Client: How does a binder grip a site where exposed aromatic rings, which need covering, lie beside positive charges, which need water or an acidic partner? My target is mycoredoxin from Actinomycetes, and my design is an 89-residue helical minibinder.

Target: MSTLNAPTADRPTIFTTTWCGYCKRLKSQLDRAGVAYDEINIEEVPDGAALVQKANGGNETVPTVWFADGSTLTNPSARQVQDKLA

Starting design: SNFNFINDNMSLEEMVIALKEMAKNTKDPRQRAKVEQQIKVAEDIESKEDLRFFIEALIELRKQMEREGNLELAMDIQILVRSAQRVLQ

Here is the predicted structure of the unmutated complex.
């Protein structure tokens, strides 16, 4: 079930849960900065949880941000996300 | 029980201590990890906006623990929500 759309250069994917305070803060900061992104709730999308586990060496730490070049950032600041998109 | 100091009038520092005790007493490692993330978020609160996000996250975690059948943890989380809302005021 590999139906996840890969991120584009200007639209990263953020893996989240609803009980994640850092996720809420990152989304709020990116929204204010006008940064477009897709969101995948890893408790609702098992392929998303699997991707996060692979990216993080076995854990499901969120937020994890997935970029078009295939790289990820674990628990990044909004500035780190924006810098990588620049 | 180790939770007899949990109440609805705790400071942020006391809430961090409470969360640490809650994590210690949570046997399911997946549930424990979710509580442990709240400790890190609570330790990093620097603004009212951060506190609001923390409260929202705790409310959602309470709901998740209810769905998973951990009603004791859900009740402890609800008490933390009340304390955090009081601090926000």
């Amino acid at each position: 079930m590999s139906t996840l759309n890969a991120p584009t250069a200007d639209r990263p994917t953020i893996f989240t849960t609803t009980w994640c305070g850092y996720c809420k803060r990152l989304k709020s900061q990116l929204d204010r900065a006008g940064v477009a992104y897709d969101e995948i709730n890893i408790e609702e999308v098992p392929d998303g949880a699997a991707l996060v586990q692979k990216a993080n060496g076995g854990n499901e730490t969120v937020p994890t941000v997935w970029f078009a070049d295939g790289s990820t950032l674990t628990n990044p600041s909004a500035r780190q996300v924006q810098d990588k998109l620049a | 029980s180790n939770f007899n100091f949990i109440n609805d009038n705790m400071s942020l520092e006391e809430m961090v201590i409470a969360l640490k005790e809650m994590a210690k007493n949570t046997k399911d490692p997946r549930q424990r990890a979710k509580v442990e993330q709240q400790i890190k978020v609570a330790e990093d609160i620097e603004s009212k906006e951060d506190l609001r996000f923390f409260i929202e996250a705790l409310i959602e975690l309470r709901k998740q623990m209810e769905r998973e059948g951990n009603l004791e943890l859900a009740m402890d989380i609800q008490i933390l929500v009340r304390s955090a809302q009081r601090v926000l005021q």

Consultant: The binder's second helix meets target Trp19 and Tyr22, while its third runs from that tryptophan along the target's basic Lys24, Arg25 and Arg32. Every structure here, and every gain, loss or tie, is computed rather than measured.

Client: What happens with Lys34→Tyr and Phe53→Ser in the binder?

Consultant: That candidate ranks far worse than the start. Lys34 lies against target Trp19 and pairs with target Glu43, while Phe53 covers target Lys24, Arg25 and Ser28. With the charge at 34 and the ring at 53 gone, no reliable binding arrangement emerges; either loss could be responsible.

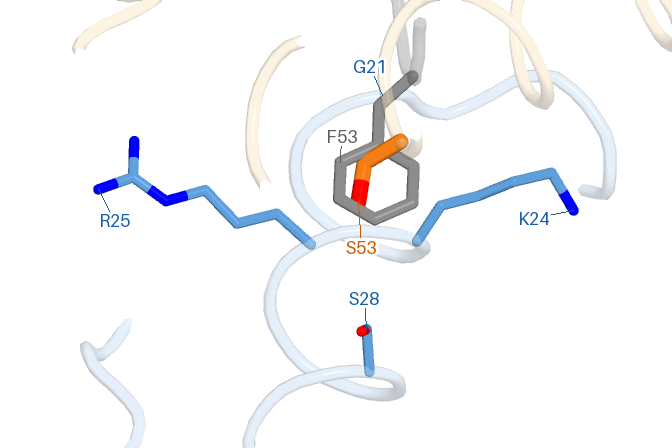
Phe53→Ser near target Lys24, Arg25 and Ser28, with the old side chain gray, the new one orange and target residues blue. In every panel, a dashed line is a polar contact in that particular model; a bond that most other predictions lack is treated as absent in the text.

Client: And Phe53→Lys with Glu60→Asn?

Consultant: Computed binding goes down sharply. Glu60 normally rests on target Thr18 and Trp19, but this candidate cannot be placed confidently. Lysine at 53 would face an already positive patch, so repulsion is plausible.

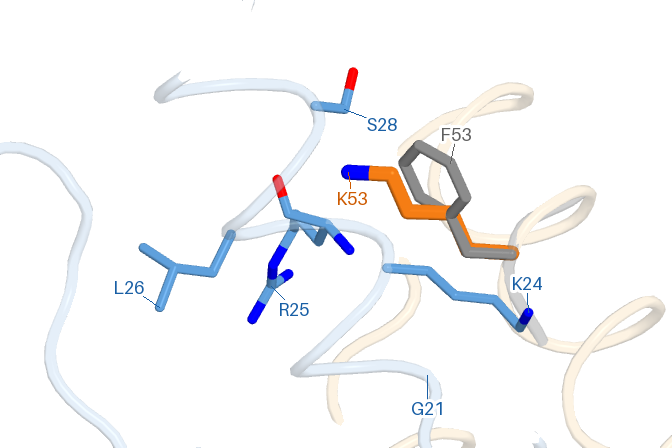
Phe53→Lys, overlaid on the earlier pose, near target Lys24 and Arg25.

Client: What about Glu60→Asp and Leu61→Phe?

Consultant: The pair is predicted to be harmless, without a gain, so the start remains the running best. Asp60 keeps its packing and adds a salt bridge to target Lys24. Phe61 only grazes target Trp19, where leucine sits snugly, though binder Gln64 now reaches that ring. Gains and losses may cancel.

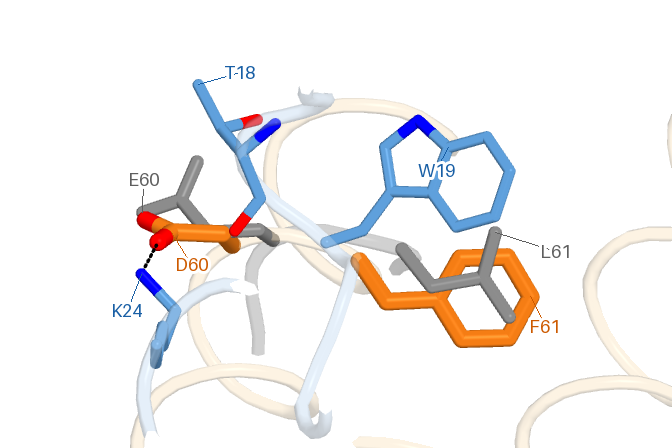
Glu60→Asp and Leu61→Phe beside target Thr18, Trp19 and Lys24.

Client: Glu56→Asp with Glu60→Gln?

Consultant: This scores below the start. Asp56 stays against target Lys24 and gains a salt bridge to it, while Gln60 still meets target Thr18 and Trp19. The contacts don't explain the drop.

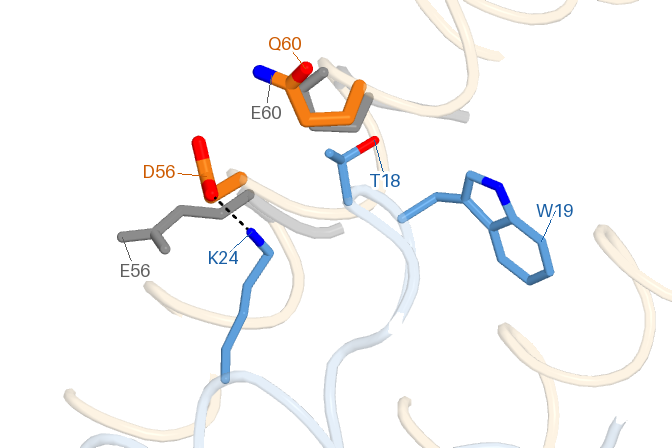
Glu56→Asp and Glu60→Gln with target Thr18, Trp19 and Lys24.

Client: How do Glu49→Lys and Asp50→Pro fare?

Consultant: They are predicted to be very harmful. Glu49 and Asp50 form salt bridges with target Arg32 and Arg25, respectively, and the candidate has no dependable pose. Charge reversal could repel the arginines, and proline could disturb the helix.

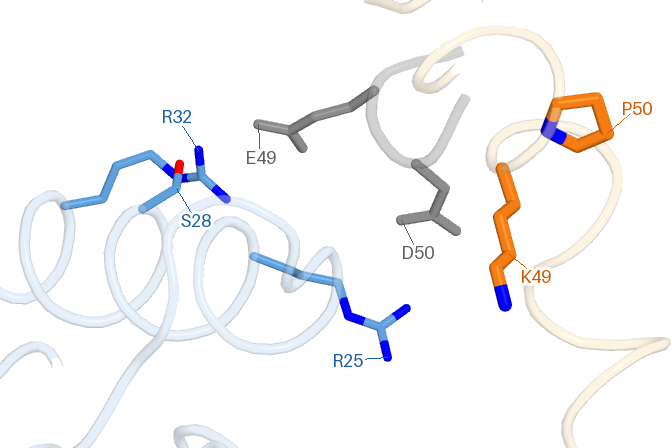
Glu49→Lys and Asp50→Pro, overlaid on the earlier pose, near target Arg25 and Arg32.

Client: And Asp44→Leu alone?

Consultant: It ranks far worse. Aspartate both touches and hydrogen-bonds to target Tyr22; with leucine, the binder's placement becomes uncertain. Leucine's side chain cannot make that bond, suggesting that hydrophobic bulk is no substitute here.

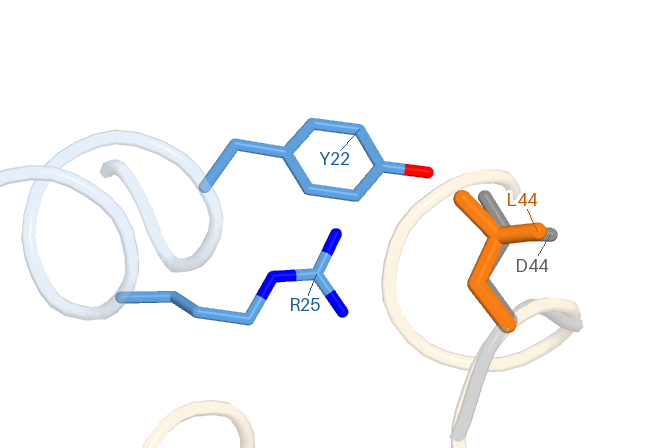
Asp44→Leu, overlaid on the earlier pose, near target Tyr22 and Arg25.

Client: What of Glu56→Ala with Ala57→Ser?

Consultant: Computed binding goes far down. Originally Glu56 lies along target Lys24 and Ala57 against target Trp19; now no convincing complex forms. Trimming one contact and putting a hydroxyl beside the ring might both cost something.

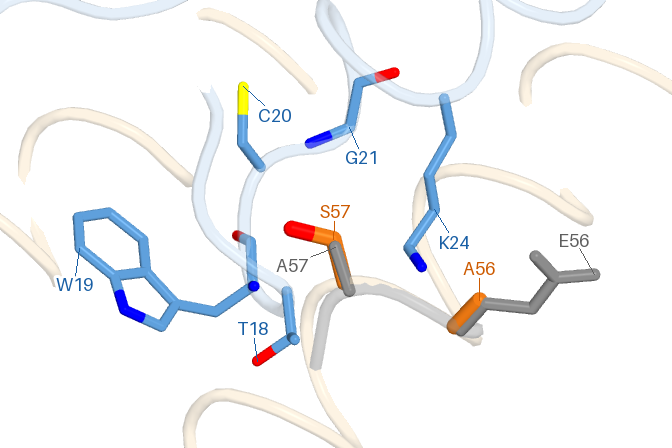
Glu56→Ala and Ala57→Ser, overlaid on the earlier pose, near target Trp19 and Lys24.

Client: Ala57→Ile with Glu60→His?

Consultant: The candidate scores far below the start. Both original residues touch target Trp19, and their replacements have no trustworthy placement. Branched isoleucine may overfill the space that alanine's methyl occupies, though histidine could contribute.

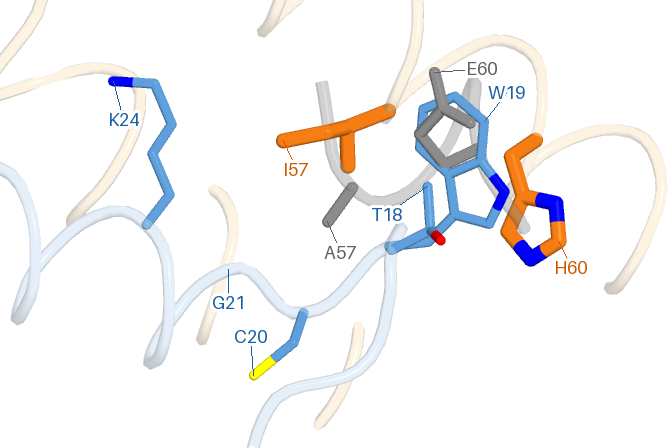
Ala57→Ile and Glu60→His beside target Thr18, Trp19 and Cys20.

Client: What does Gln38→Ile do?

Consultant: It is predicted to be strongly harmful. Glutamine hydrogen-bonds to the backbone of target Trp19, which isoleucine's side chain cannot do. The pose becomes unreliable, so that bond probably helps position the helix.

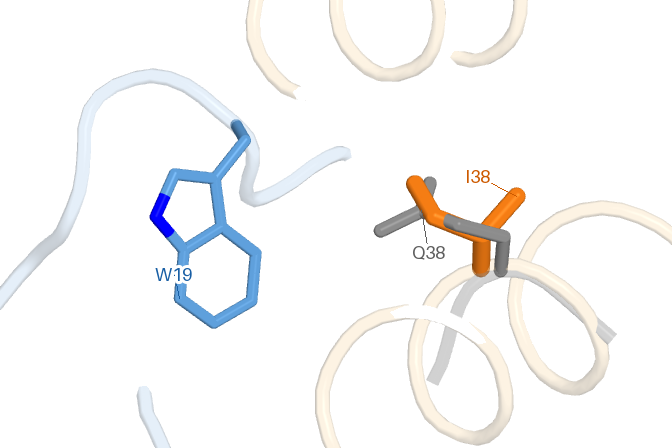
Gln38→Ile, overlaid on the earlier pose, beside target Trp19.

Client: And Phe53→Trp with Ala57→Asp?

Consultant: This ranks much worse. No clear interface replaces Phe53's packing on the target's basic helix or Ala57's on target Trp19. The larger ring may not fit, and burying a carboxylate against tryptophan is generally costly.

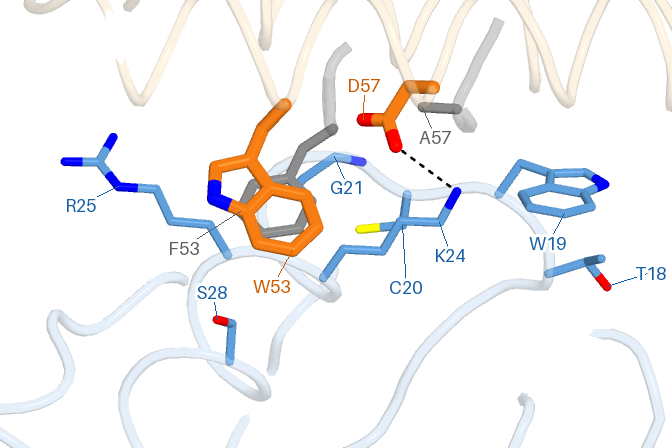
Phe53→Trp and Ala57→Asp near target Trp19, Lys24, Arg25 and Ser28.

Client: How about Gln64→His and Met65→Ile?

Consultant: Computed binding goes up, and this becomes the running best. Gln64 merely brushes target Glu43, whereas His64 settles against target Trp19. Position 65 has no lasting target contact either way. Meanwhile, binder Lys34 loses its salt bridge and binder Glu60 leaves the tryptophan. Ring-against-ring packing may outweigh those losses, but the two mutations aren't separated.

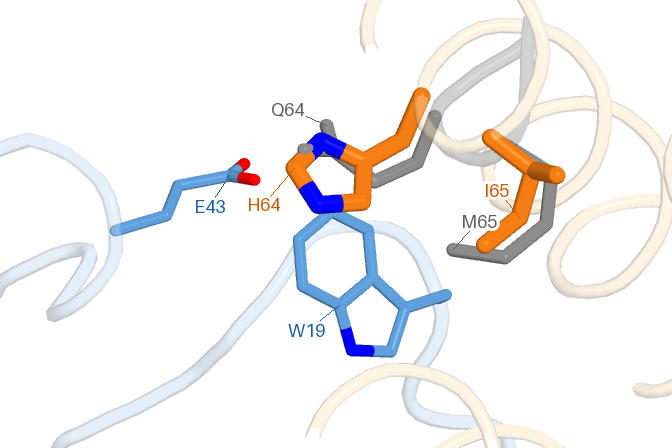
Gln64→His and Met65→Ile with target Trp19 and Glu43.

Client: On that background, Asp44→Glu and Glu60→Lys?

Consultant: They score far below the running best. Asp44's bond to target Tyr22 and Glu60's contact with target Thr18 give way to an uncertain pose. The longer acid may misalign, or lysine may be repelled by target Lys24.

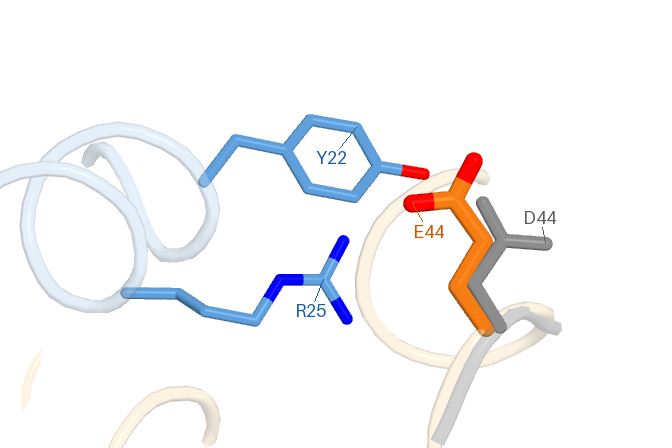
Asp44→Glu, overlaid on the earlier pose, near target Tyr22 and Arg25.

Client: Ala57→Arg with Leu61→Ile?

Consultant: These are predicted to be very harmful. Alanine and leucine both press on target Trp19, and the candidate finds no convincing fit. Arginine plausibly crowds the ring, while isoleucine reshapes the neighbouring surface.

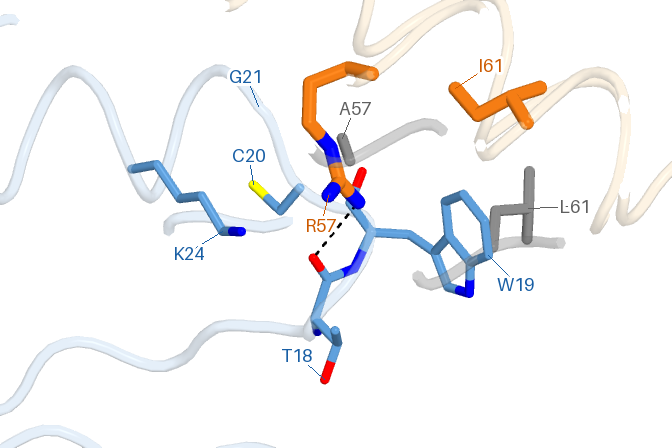
Ala57→Arg and Leu61→Ile near target Trp19, Cys20 and Lys24.

Client: What if Ala57→Ile comes with Glu60→Lys?

Consultant: It ranks far worse. The old contacts are with target Trp19 and Thr18, and new ones cannot be assigned confidently. Both mutations also appear in other poor candidates, but neither appears alone, so the blame stays unresolved.

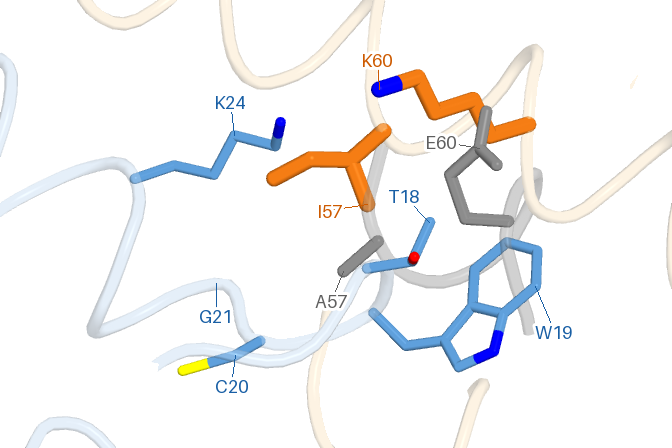
Ala57→Ile and Glu60→Lys beside target Thr18, Trp19 and Lys24.

Client: And Asp44→Tyr with Glu49→Trp?

Consultant: Computed binding goes down steeply. In the running best, Asp44 bonds to target Tyr22, and Glu49 to target Ser28 and Arg32. Bulky aromatics leave the pose in doubt, perhaps because they cannot reproduce those polar links.

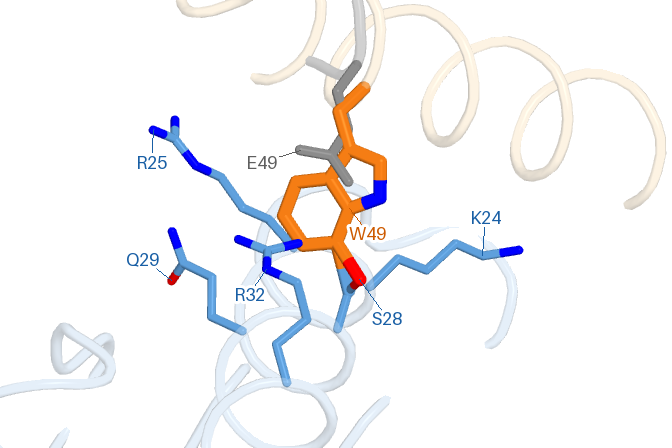
Glu49→Trp near target Arg25, Ser28 and Arg32.

Client: What does Val41→Glu do?

Consultant: It scores above the running best and is carried forward. Valine simply leans on target Tyr22. Glutamate lies against target Gly21 and Tyr22 and hydrogen-bonds to their backbone, while binder Ala57 gains contact with target Cys20. Backbone NH groups at the start of a helix lack their usual partners, so the carboxylate probably caps this target helix.

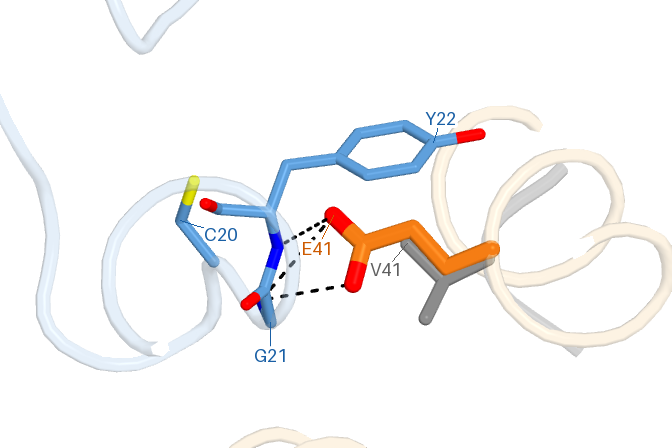
Val41→Glu beside target Cys20, Gly21 and Tyr22.

Client: Lys40→Met with Glu56→Asp?

Consultant: The candidate ranks about level and isn't kept. Position 40 still bonds to target Tyr22 through its own backbone, and position 56 still touches target Lys24. That hints that Glu60→Gln is the costlier half of the earlier pair containing Asp56, though the backgrounds differ.

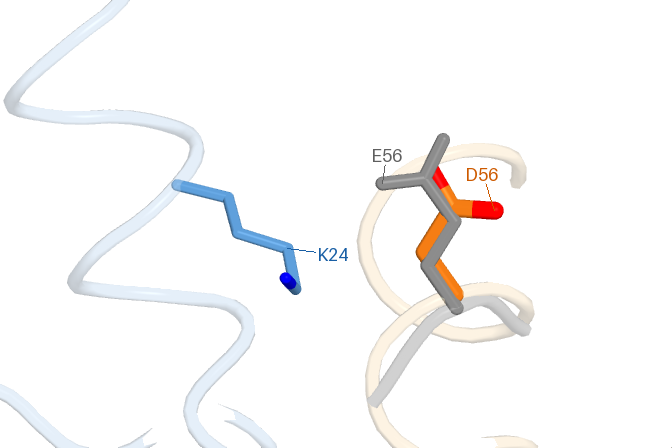
Glu56→Asp beside target Lys24.

Client: How about Ala57→Gly and Val81→Ile?

Consultant: They rank worse. Alanine nestles against target Trp19 and Cys20, whereas glycine only skims target Thr18, Trp19 and Lys24. Position 81, in the binder's fourth helix, makes no persistent target contact with either side chain. The missing methyl is a likely cause, but an internal effect of isoleucine remains possible.

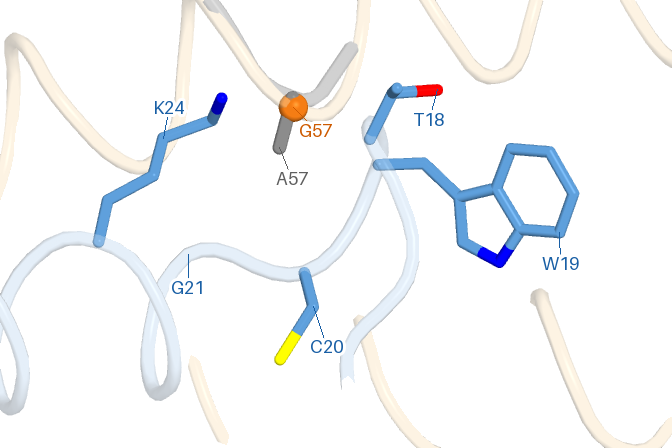
Ala57→Gly near target Thr18, Trp19, Cys20 and Lys24.

Client: And Asn25→His with Lys40→Pro?

Consultant: The pair is predicted to be helpful and joins the running best. Binder position 25 has no stable target contact before or after, and Pro40 keeps the backbone bond to target Tyr22. Target Arg25 gains a hydrogen bond with binder Glu41's backbone and packing from binder Asp50, while binder Ala57 loses target Cys20. Proline may subtly reposition the helix, but neither mutation can take sole credit.

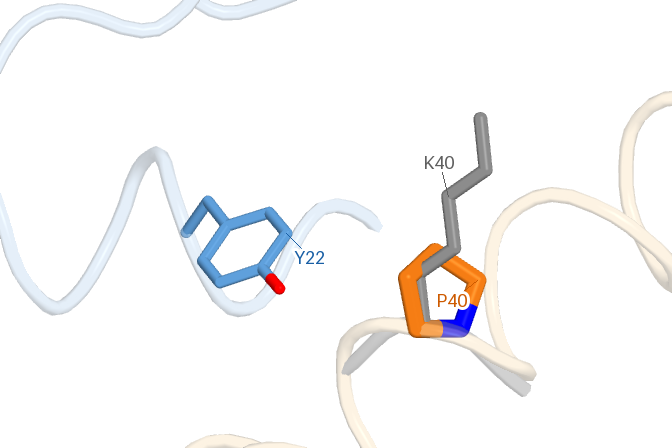
Lys40→Pro beside target Tyr22.

Client: Which design is best overall?

Consultant: That one, which ranks far better than the start and has a confidently predicted interface. It carries Asn25→His, Lys40→Pro, Val41→Glu, Gln64→His and Met65→Ile.

Final design: SNFNFINDNMSLEEMVIALKEMAKHTKDPRQRAKVEQQIPEAEDIESKEDLRFFIEALIELRKHIEREGNLELAMDIQILVRSAQRVLQ

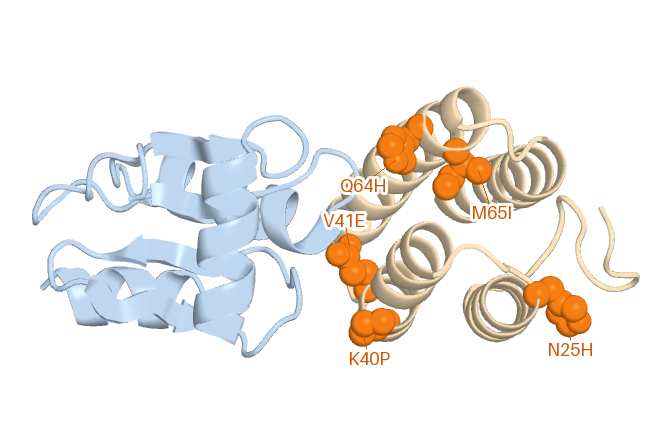
The final complex, with the target pale blue, the binder pale orange and side chains that differ from the start as orange spheres.

Client: So what does this target want from a binder?

Consultant: The predictions favor surrounding target Trp19 with binder Lys34, Leu61, His64 and a small Ala57, with binder Gln38 bonding to its backbone. Around target Gly21 and Tyr22, they favor binder acids: Glu41 for the backbone and Asp44 for the tyrosine. Along the target's basic helix, they favor the binder's Phe53 ring flanked by acidic Glu49, Asp50 and Glu56. Binder position 40 bonds through its backbone and accepts quite different side chains.

They argue most directly against swapping the hydrogen-bonding side chains at binder positions 38 and 44 for hydrophobic ones. On the weaker evidence of paired mutations, they also favor keeping an acid at 60, and avoiding positive charge at 49, 53 or 60, proline at 50, and anything larger or smaller than alanine at 57.